Engineer: The target is a TauD/TfdA-like domain-containing protein from Alphaproteobacteria, possibly just one domain of it. The binder is a nanobody. Both are numbered sequentially along the chains shown.
Target sequence: MRRADAGARRLRRAPLRRTAAGRRAMTPEVRVERIGQEGEPIVIVDGFAPDPDRLIAEGCAAPLQADGGNYPGVRAPVDPRYCEEVGALVAAAARRVFGHAERLTFDRVLFSLTTTPPAALRLAQRLPHIDAVEPGRLALVHYLGRRAWGGTRFFRHRTTGFETIGPDRHAAYLAALADDLAREGEPPPGYIAGETGLFVPIAHVTARPNRAVLYRSHLLHCAAIDHGRVLPADPATGRLTIAAFLSAA
Starting binder sequence: QVQLVESGGGLVQAGGSLRLSCAASGYTSDIQVMGWFRQAPGKEREGVAAMTTSDGFTLYADSVKGRFTISRDKGKNTVYLQMDSLKPEDTATYYCAALSSDRGGDLDFHWGQGTQVTVSS

In silico complex, binder last:
């Protein structure tokens, strides 16, 4: 049964149960930023999970492997306890910020470790992307690593001016992107570090331990990864996150 | 890999019509967009028309709107460019192009070898 929380505003919550490590969880601090010229909201939460050290330990033990998708690294499922721990907070944000008050489903929840070398990136991995076009689809990125890894960047597509790609924009976006690539060529191998000939950064959420960002899946985005950084294959030292893909109504 | 083969180019008088065809072969189920580009001698390549394969959305260059129509065969990976009311400035090599995305979401861009269209005044 979902428990209602104080929502997306910065409020003290009731103390959580003690974790397996015997520590009390920090009270989450929620803020909303409106980004770009379209004013799309993103939700940033510090102190997101009650026991981030347990999640890191679980990620280190997880069977990380390529999942056949477009993620430039390896992934493994997250134990459903995670959704029980964070679900009420995410549901409150979905209701208050995105207007979805009827239901929330965690469709996929994955440990994610960025491992693909820049020279091995496929074309789609060298471009900002969306996760879904439907307005009820949300994405969550939860940063677990302790090092100063990059976070998540959001973009505007230059030719169309689109920052969000909804159902009525998707065909126009694909046609324009094909024309862009024909005219200007493919981007060079490498993670996007900033502005390109095709895309302009409109926001950057920096990674911090136990920070999460929640946003509509129709936003153009990618992971923020410096080109010169070594991407360790060890989840204890690498860019470890939890990515969640949600359906809300 | 996807291969694209154009046909239907030729010489035509101003005001006339031509119909270009582009047949795609190979792993064609992954094609998301097909379209036409052209390049005249001494000019930069420009987009002419594009169509998405899923829902048939079309995009045209302003210079050809109302005169050219992109279409495709249902169940086949062939697109057509019907070119009506042709003008001498439409003279160019016309290239078919396609954007594909595989099941992993990777993108690839494909070109045909081109077909010549010459419009005499």
């Amino acid at each position: 049964m979902r428990r209602a929380d104080a929502g997306a505003r910065r409020l003290r919550r009731a103390p959580l149960r003690r974790t397996a490590a015997g520590r009390r969880a920090m009270t989450p601090e929620v803020r909303v930023e409106r980004i770009g010229q379209e004013g799309e909201p993103i939700v940033i939460v510090d102190g997101f999970a009650p026991d981030p050290d347990r999640l890191i330990a679980e990620g280190c033990a997880a069977p990380l492997q390529a999942d056949g998708g477009n993620y430039p690294g390896v992934r493994a499922p997250v134990d459903p306890r995670y959704c029980e721990e964070v679900g009420a907070l995410v549901a409150a944000a979905a209701r208050r910020v995105f207007g979805h008050a009827e239901r929330l489903t965690f469709d996929r929840v994955l440990f994610s470790l960025t491992t693909t070398p820049p020279a091995a990136l496929r074309l789609a991995q060298r471009l900002p992307h969306i996760d879904a076009v439907e307005p009820g689809r949300l994405a969550l990125v939860h940063y677990l690593g302790r090092r100063a890894w990059g976070g998540t960047r959001f973009f505007r597509h230059r030719t169309t001016g689109f920052e969000t790609i909804g159902p009525d924009r998707h065909a126009a976006y694909l046609a324009a992107l094909a024309d862009d690539l024909a005219r200007e060529g493919e981007p060079p191998p490498g993670y996007i570090a900033g502005e390109t000939g095709l895309f302009v950064p409109i926001a950057h959420v920096t990674a911090r331990p136990n920070r999460a960002v929640l946003y509509r899946s129709h936003l153009l985005h990618c992971a923020a990864i410096d080109h010169g950084r070594v991407l360790p294959a060890d989840p204890a030292t690498g860019r470890l996150t939890i990515a969640a893909f949600l359906s809300a109504a | 890999q996807v291969q694209l083969v154009e046909s239907g180019g030729g010489l035509v008088q101003a005001g006339g019509s031509l119909r270009l065809s582009c047949a795609a072969s190979g792993y064609t189920s992954d094609i998301q967009v097909m379209g036409w580009f052209r390049q005249a001698p001494g000019k930069e390549r420009e987009g002419v028309a594009a169509m998405t394969t899923s829902d048939g959305f079309t995009l045209y260059a302003d210079s050809v709107k109302g005169r050219f129509t992109i279409s495709r065969d249902k169940g086949k990976n062939t697109v057509y460019l019907q070119m009506d009311s042709l003008k001498p400035e439409d003279t160019a090599t016309y290239y078919c192009a396609a954007l594909s995305s595989d099941r992993g979401g990777d993108l690839d861009f494909h070109w045909g070898q081109g077909t010549q269209v010459t419009v005499s005044s």
How does the starting design sit?

Analyst: In the model, it covers a helical face of the target rich in alanine and leucine, running from Ala171 to Arg183, plus the neighboring stretch Arg122 to Ala124 and a loop at Asn70. From CDR1, binder Val33 rests against target Leu174, Ala175 and Ala178. From CDR2, Thr52, Phe57 and Leu59 cover Ala171, Ala172 and Ala175. In CDR3, Leu99 and Phe109 sit on Ala178, with Phe109 also reaching Ala182. Leu107 covers Leu123 and Ala124, Asp106 forms a salt bridge with Arg122, and Gly104 makes a backbone-to-backbone hydrogen bond with Asn70. Framework residues Phe37 and Trp111 add contacts around Asp179 and Ala182. Structures and binding effects alike are computed estimates, and no experiment has tested them.

Engineer: The first candidate is V33Y, in CDR1. Val33 is a small nonpolar side chain against Leu174, Ala175 and Ala178. Claim: the V33Y variant and the running best bind the target about equally. True or false?

Analyst: False; the variant is predicted to bind worse, so the starting design remains the running best. The model gives no reliable placement for Tyr33, so its contacts can't be read. A likely reason is size: tyrosine is much bulkier than valine, and it brings a hydroxyl to a nonpolar spot.

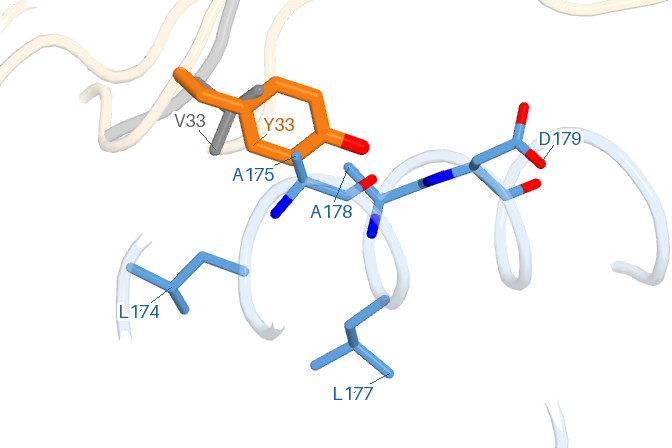
Close-up of V33Y laid onto the earlier design's pose, with the old side chain in gray, the new one in orange and target residues, including Leu174, Ala175 and Ala178, in blue. Each close-up shows one of several predicted models, with close polar atoms joined by dashes; some don't hold up in repeat predictions, and the text doesn't count them.

Engineer: Next is F57Y/L99P/D106N. Phe57 in CDR2 covers Ala171 and Ala172. In CDR3, Leu99 touches Ala178 and Asp106 pairs with Arg122. Does F57Y/L99P/D106N reduce the binder's predicted affinity for the target?

Analyst: Yes, predicted affinity seems to decrease, and the running best is unchanged. None of the three new side chains has a trustworthy position. D106N removes the negative charge that pairs with Arg122, which plausibly hurts, but the three edits arrive together and the blame can't be divided.

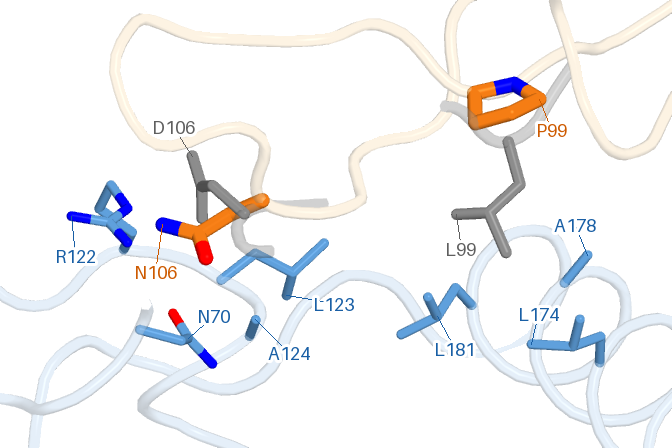
Close-up of D106N and L99P laid onto the earlier design's pose, near target residues Asn70, Arg122, Leu123, Ala124 and Ala178.

Engineer: Then F57K alone, replacing the aromatic ring over Ala171 and Ala172 with a long, positively charged chain. Is the effect of F57K on predicted affinity positive, negative, or null?

Analyst: Negative. The edit is not carried forward. Lys57 can't be placed with confidence. The probable problem is that a charged group gains little from two alanines, whereas phenylalanine offers them a broad nonpolar surface.

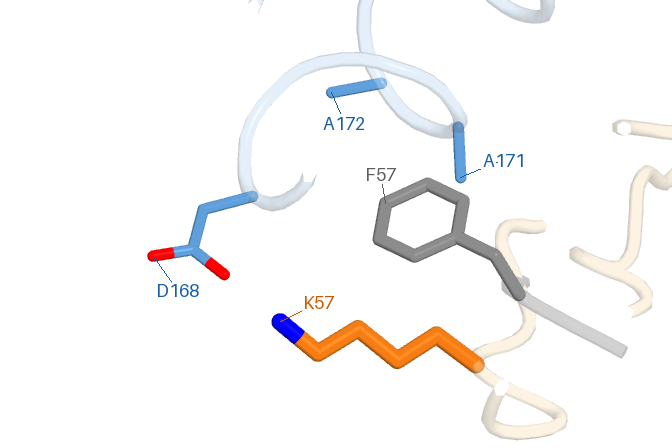
Close-up of F57K near target residues Asp168, Ala171 and Ala172.

Engineer: The next candidate is F57Y/L99F. Phe57 still covers Ala171 and Ala172, and Leu99 still touches Ala178. Would the F57Y/L99F variant be preferred over the running best for engaging the target?

Analyst: No, the reference is predicted to bind better, so it stays in place. Neither new side chain is positioned reliably. Both edits keep an aromatic or nonpolar character, so polarity alone is a weak explanation. The larger ring at 99 may be too big for its place beside Ala178, but the pair doesn't show which edit matters.

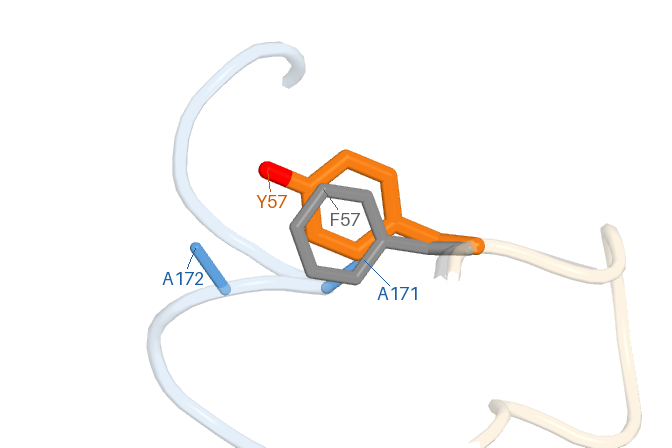
Close-up of F57Y laid onto the earlier design's pose, near target residues Ala171 and Ala172.

Engineer: Now F109Y, late in CDR3. Phe109 lies against Ala178 and Ala182, and the edit adds only a hydroxyl to its ring. Claim: the F109Y variant and the running best bind the target about equally. True or false?

Analyst: False; the variant is expected to bind worse, and Phe109 is retained. The model is too unsure of Tyr109 to list its contacts. Since the hydroxyl is the only difference, the likely cost is bringing a polar group to a nonpolar patch.

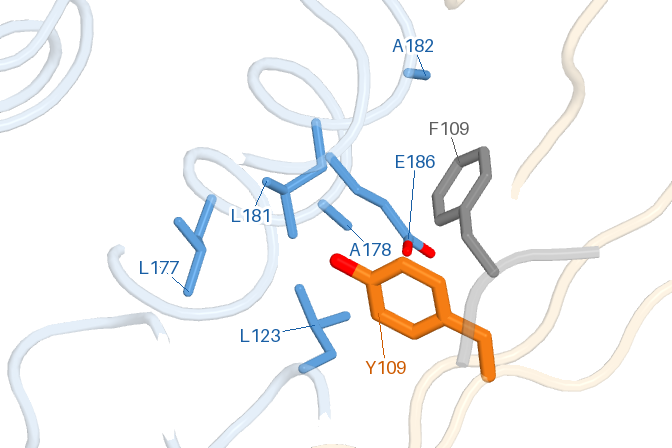
Close-up of F109Y near target residues Leu123, Leu177, Ala178, Leu181, Ala182 and Glu186.

Engineer: Back to CDR2 with F57D. This puts a short, negatively charged side chain where Phe57 covers Ala171 and Ala172. Does F57D reduce the binder's predicted affinity for the target?

Analyst: Yes, modeled affinity seems to decrease. The running best keeps Phe57. Asp57 has no dependable position. Together with F57K, this suggests that charge of either sign suits the alanine surface poorly, probably because it replaces nonpolar contact with a group that prefers water.

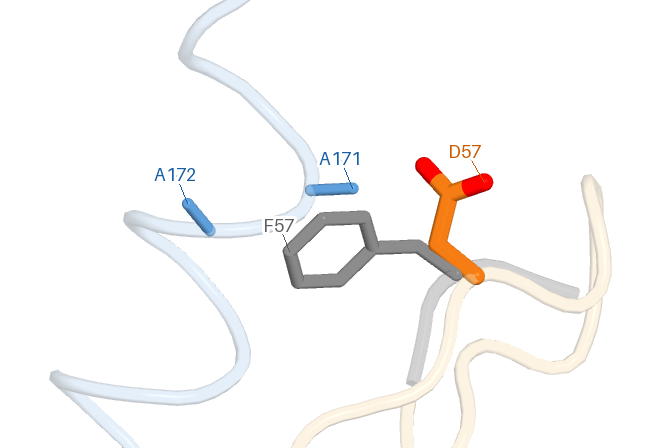
Close-up of F57D laid onto the earlier design's pose, near target residues Ala171 and Ala172.

Engineer: T52N is also in CDR2. Thr52 makes a modest contact with Ala171. Is the effect of T52N on predicted affinity positive, negative, or null?

Analyst: Negative, so Thr52 stays. Where Asn52 would settle is unclear in the model. Asparagine is more polar than threonine and lacks its methyl group, which probably makes it a poorer neighbor for alanine.

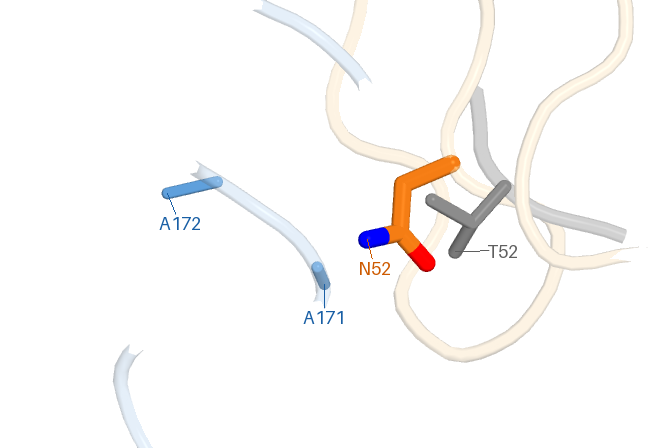
Close-up of T52N near target residues Ala171 and Ala172.

Engineer: The next candidate is G105D/L107G in CDR3. Gly105 only grazes Asn70 and Ala124, while Leu107 sits firmly on Leu123 and Ala124. Would the G105D/L107G variant be preferred over the running best for engaging the target?

Analyst: No, the reference is predicted to bind better and remains the running best. Neither new residue can be placed securely. L107G removes an entire nonpolar side chain from Leu123 and Ala124, a plausible loss, though the charge added by G105D could contribute too.

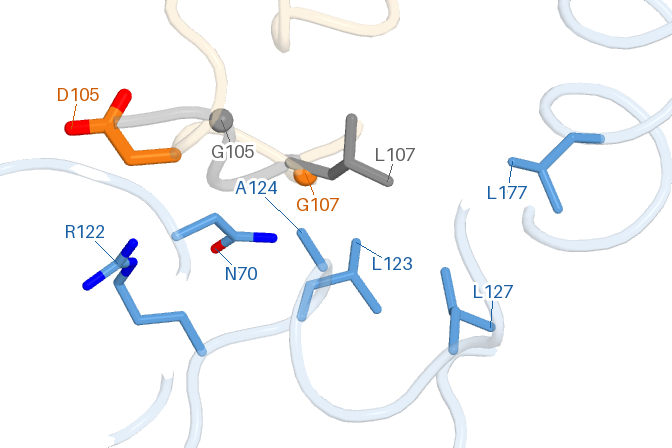
Close-up of L107G and G105D laid onto the earlier design's pose, near target residues Asn70, Arg122, Leu123, Ala124 and Leu127.

Engineer: V33D returns to CDR1, where Val33 meets Leu174, Ala175 and Ala178. This time the new side chain is close to valine in size but charged. Claim: the V33D variant and the running best bind the target about equally. True or false?

Analyst: False; the variant is predicted to bind worse, and Val33 is kept. Asp33 gets no reliable placement. With size roughly matched, the likely fault is the charge, which is a poor partner for a leucine and two alanines.

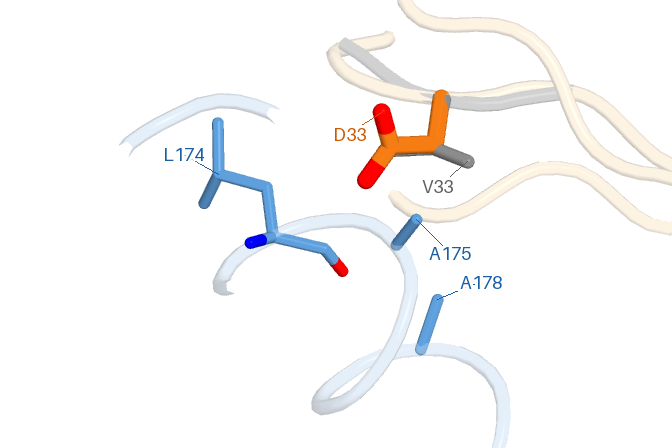
Close-up of V33D laid onto the earlier design's pose, near target residues Leu174, Ala175 and Ala178.

Engineer: V33I/D106K pairs a gentle change with a drastic one. Val33 has the same three neighbors, and Asp106 forms the salt bridge with Arg122. Does V33I/D106K reduce the binder's predicted affinity for the target?

Analyst: Yes, predicted affinity seems to decrease, and neither edit is adopted. The positions of both new side chains are uncertain. D106K sets a positive charge near positively charged Arg122, so repulsion is a reasonable suspicion. V33I is not tested alone, so its own effect stays unknown.

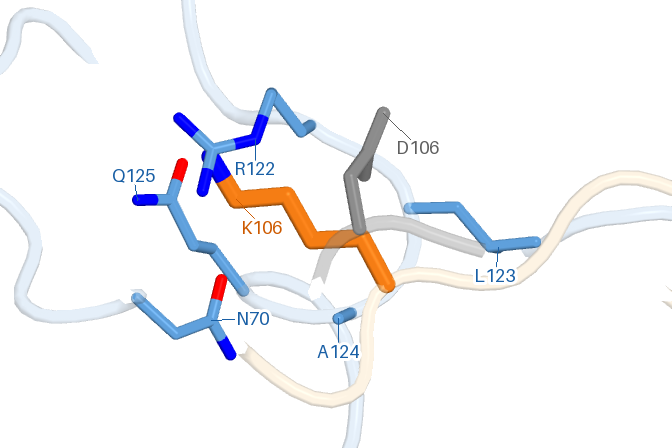
Close-up of D106K laid onto the earlier design's pose, near target residues Asn70, Arg122, Leu123, Ala124 and Gln125.

Engineer: Now D55S in CDR2. Asp55 sits at the edge and only brushes Ala171. Is the effect of D55S on predicted affinity positive, negative, or null?

Analyst: Positive. D55S joins the running best. Ser55 still only brushes Ala171, so the contacts don't explain the gain. Removing a charge beside a nonpolar residue may help, but that is an inference.

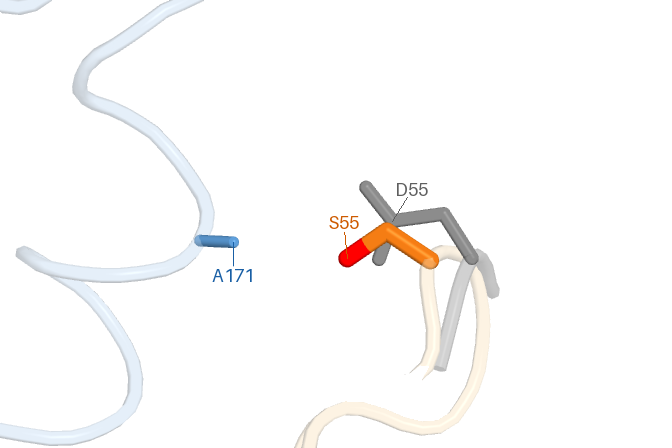
Close-up of D55S near target residue Ala171.

Engineer: On top of D55S comes T52V/F57Y/F109L. Thr52 touches Ala171, Phe57 now covers Ala171, Ala172 and Ala175, and Phe109 covers Ala178 and Ala182. Would the T52V/F57Y/F109L variant be preferred over the running best for engaging the target?

Analyst: Yes, it is predicted to bind better, and all three edits are carried forward. Val52 touches Leu174 and Ala175 as well as Ala171. Tyr57 keeps all three alanine contacts, and Leu109 shifts to Leu181 and Ala182. The unchanged Asp106 also gains a side-chain hydrogen bond to the backbone of Ala124. Swapping threonine's hydroxyl for a methyl plausibly suits the nonpolar surface, but the three edits can't be credited separately.

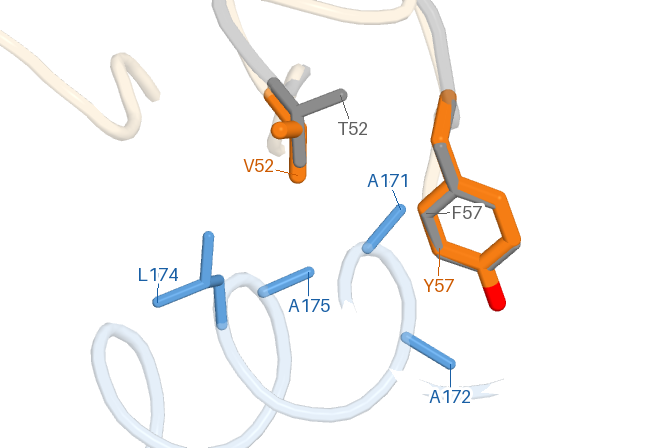
Close-up of F57Y and T52V near target residues Ala171, Ala172, Leu174 and Ala175.

Engineer: So F57Y appears in a favored candidate after two unfavored combinations. Next is L99N in CDR3, where Leu99 rests on Ala178. Claim: the L99N variant and the running best bind the target about equally. True or false?

Analyst: False; the variant is predicted to bind far worse, a large drop from a single edit. Leu99 stays. Asn99 has no credible position in the model. The likely cause is a polar amide replacing a nonpolar side chain at a nonpolar contact.

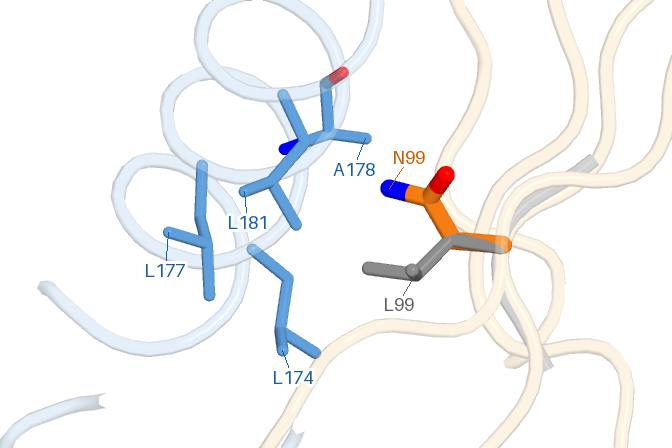
Close-up of L99N laid onto the earlier design's pose, near target residues Leu174, Leu177, Ala178 and Leu181.

Engineer: G104S/D108A changes two more CDR3 positions. Gly104 holds Asn70 through a backbone-to-backbone hydrogen bond, and Asp108 just grazes Leu123. Does G104S/D108A reduce the binder's predicted affinity for the target?

Analyst: No, predicted affinity seems to increase, and both edits enter the running best. Ser104 keeps the backbone hydrogen bond with Asn70, and Ala108 still just grazes Leu123. The listed contacts therefore don't account for the gain. Losing the charge at 108 next to a leucine may help, but the pair leaves each edit's share open.

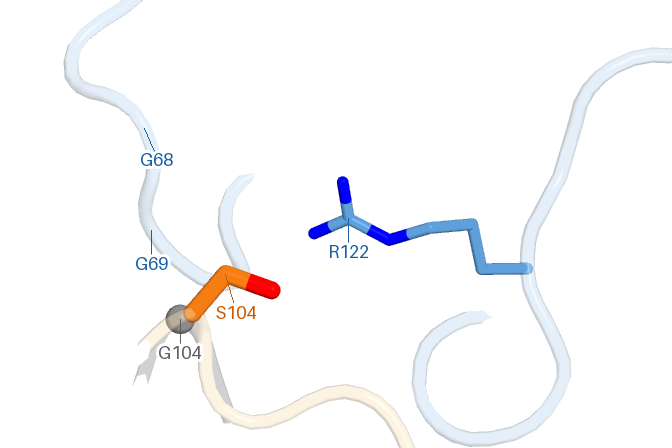
Close-up of G104S near target residues Gly68, Gly69 and Arg122.

Engineer: Which design stands as the overall best, and how does it compare with the start?

Analyst: It is the one carrying T52V, D55S, F57Y, G104S, D108A and F109L. It is predicted to bind far better than the starting design, and its modeled interface is confident.
Final binder sequence: QVQLVESGGGLVQAGGSLRLSCAASGYTSDIQVMGWFRQAPGKEREGVAAMVTSSGYTLYADSVKGRFTISRDKGKNTVYLQMDSLKPEDTATYYCAALSSDRSGDLALHWGQGTQVTVSS

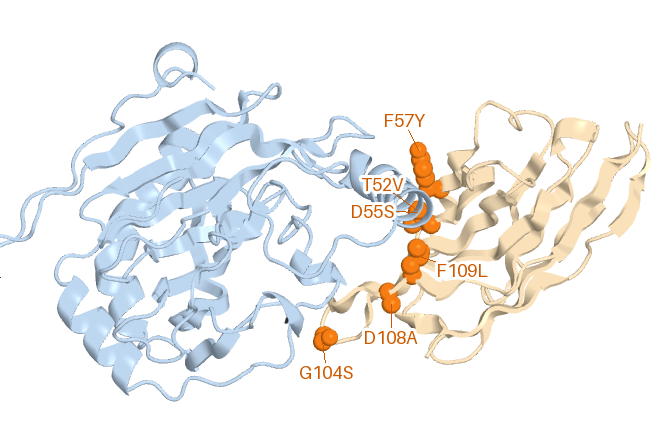
The whole final complex, with the target in pale blue, the binder in pale orange and the side chains that differ from the start as orange spheres.

Engineer: What does this target want from a binder?

Analyst: The predictions favor nonpolar side chains over the alanine- and leucine-rich helical face. At 33, they favor compact valine over bulky tyrosine or charged aspartate; isoleucine is unresolved. At 52, valine is in the favored design, while asparagine is disfavored. At 57, an aromatic residue looks best and either charge looks harmful. Tyrosine there fares well only in one combination, so its own value is uncertain.

In CDR3, leucine at 99 matters greatly: asparagine is strongly disfavored, and proline and phenylalanine appear only in losing combinations. At 109, phenylalanine beats tyrosine, and leucine is in the final design, though never tested alone. Leucine at 107 covers Leu123 and Ala124, and the one candidate lacking it does worse, with G105D alongside.

One charge does seem useful: Asp106, which pairs with Arg122. Both candidates that replace it do worse, though each carries other edits. The backbone link from 104 to Asn70 is worth keeping, and it persists with serine there. Phe37, Leu59 and Trp111 also contribute contacts, but no edit tests them.

At the edges, the predictions favor serine over aspartate at 55, and perhaps alanine over aspartate at 108. Overall, they advise against charged or strongly polar groups facing the helices, and for keeping the negative charge opposite Arg122.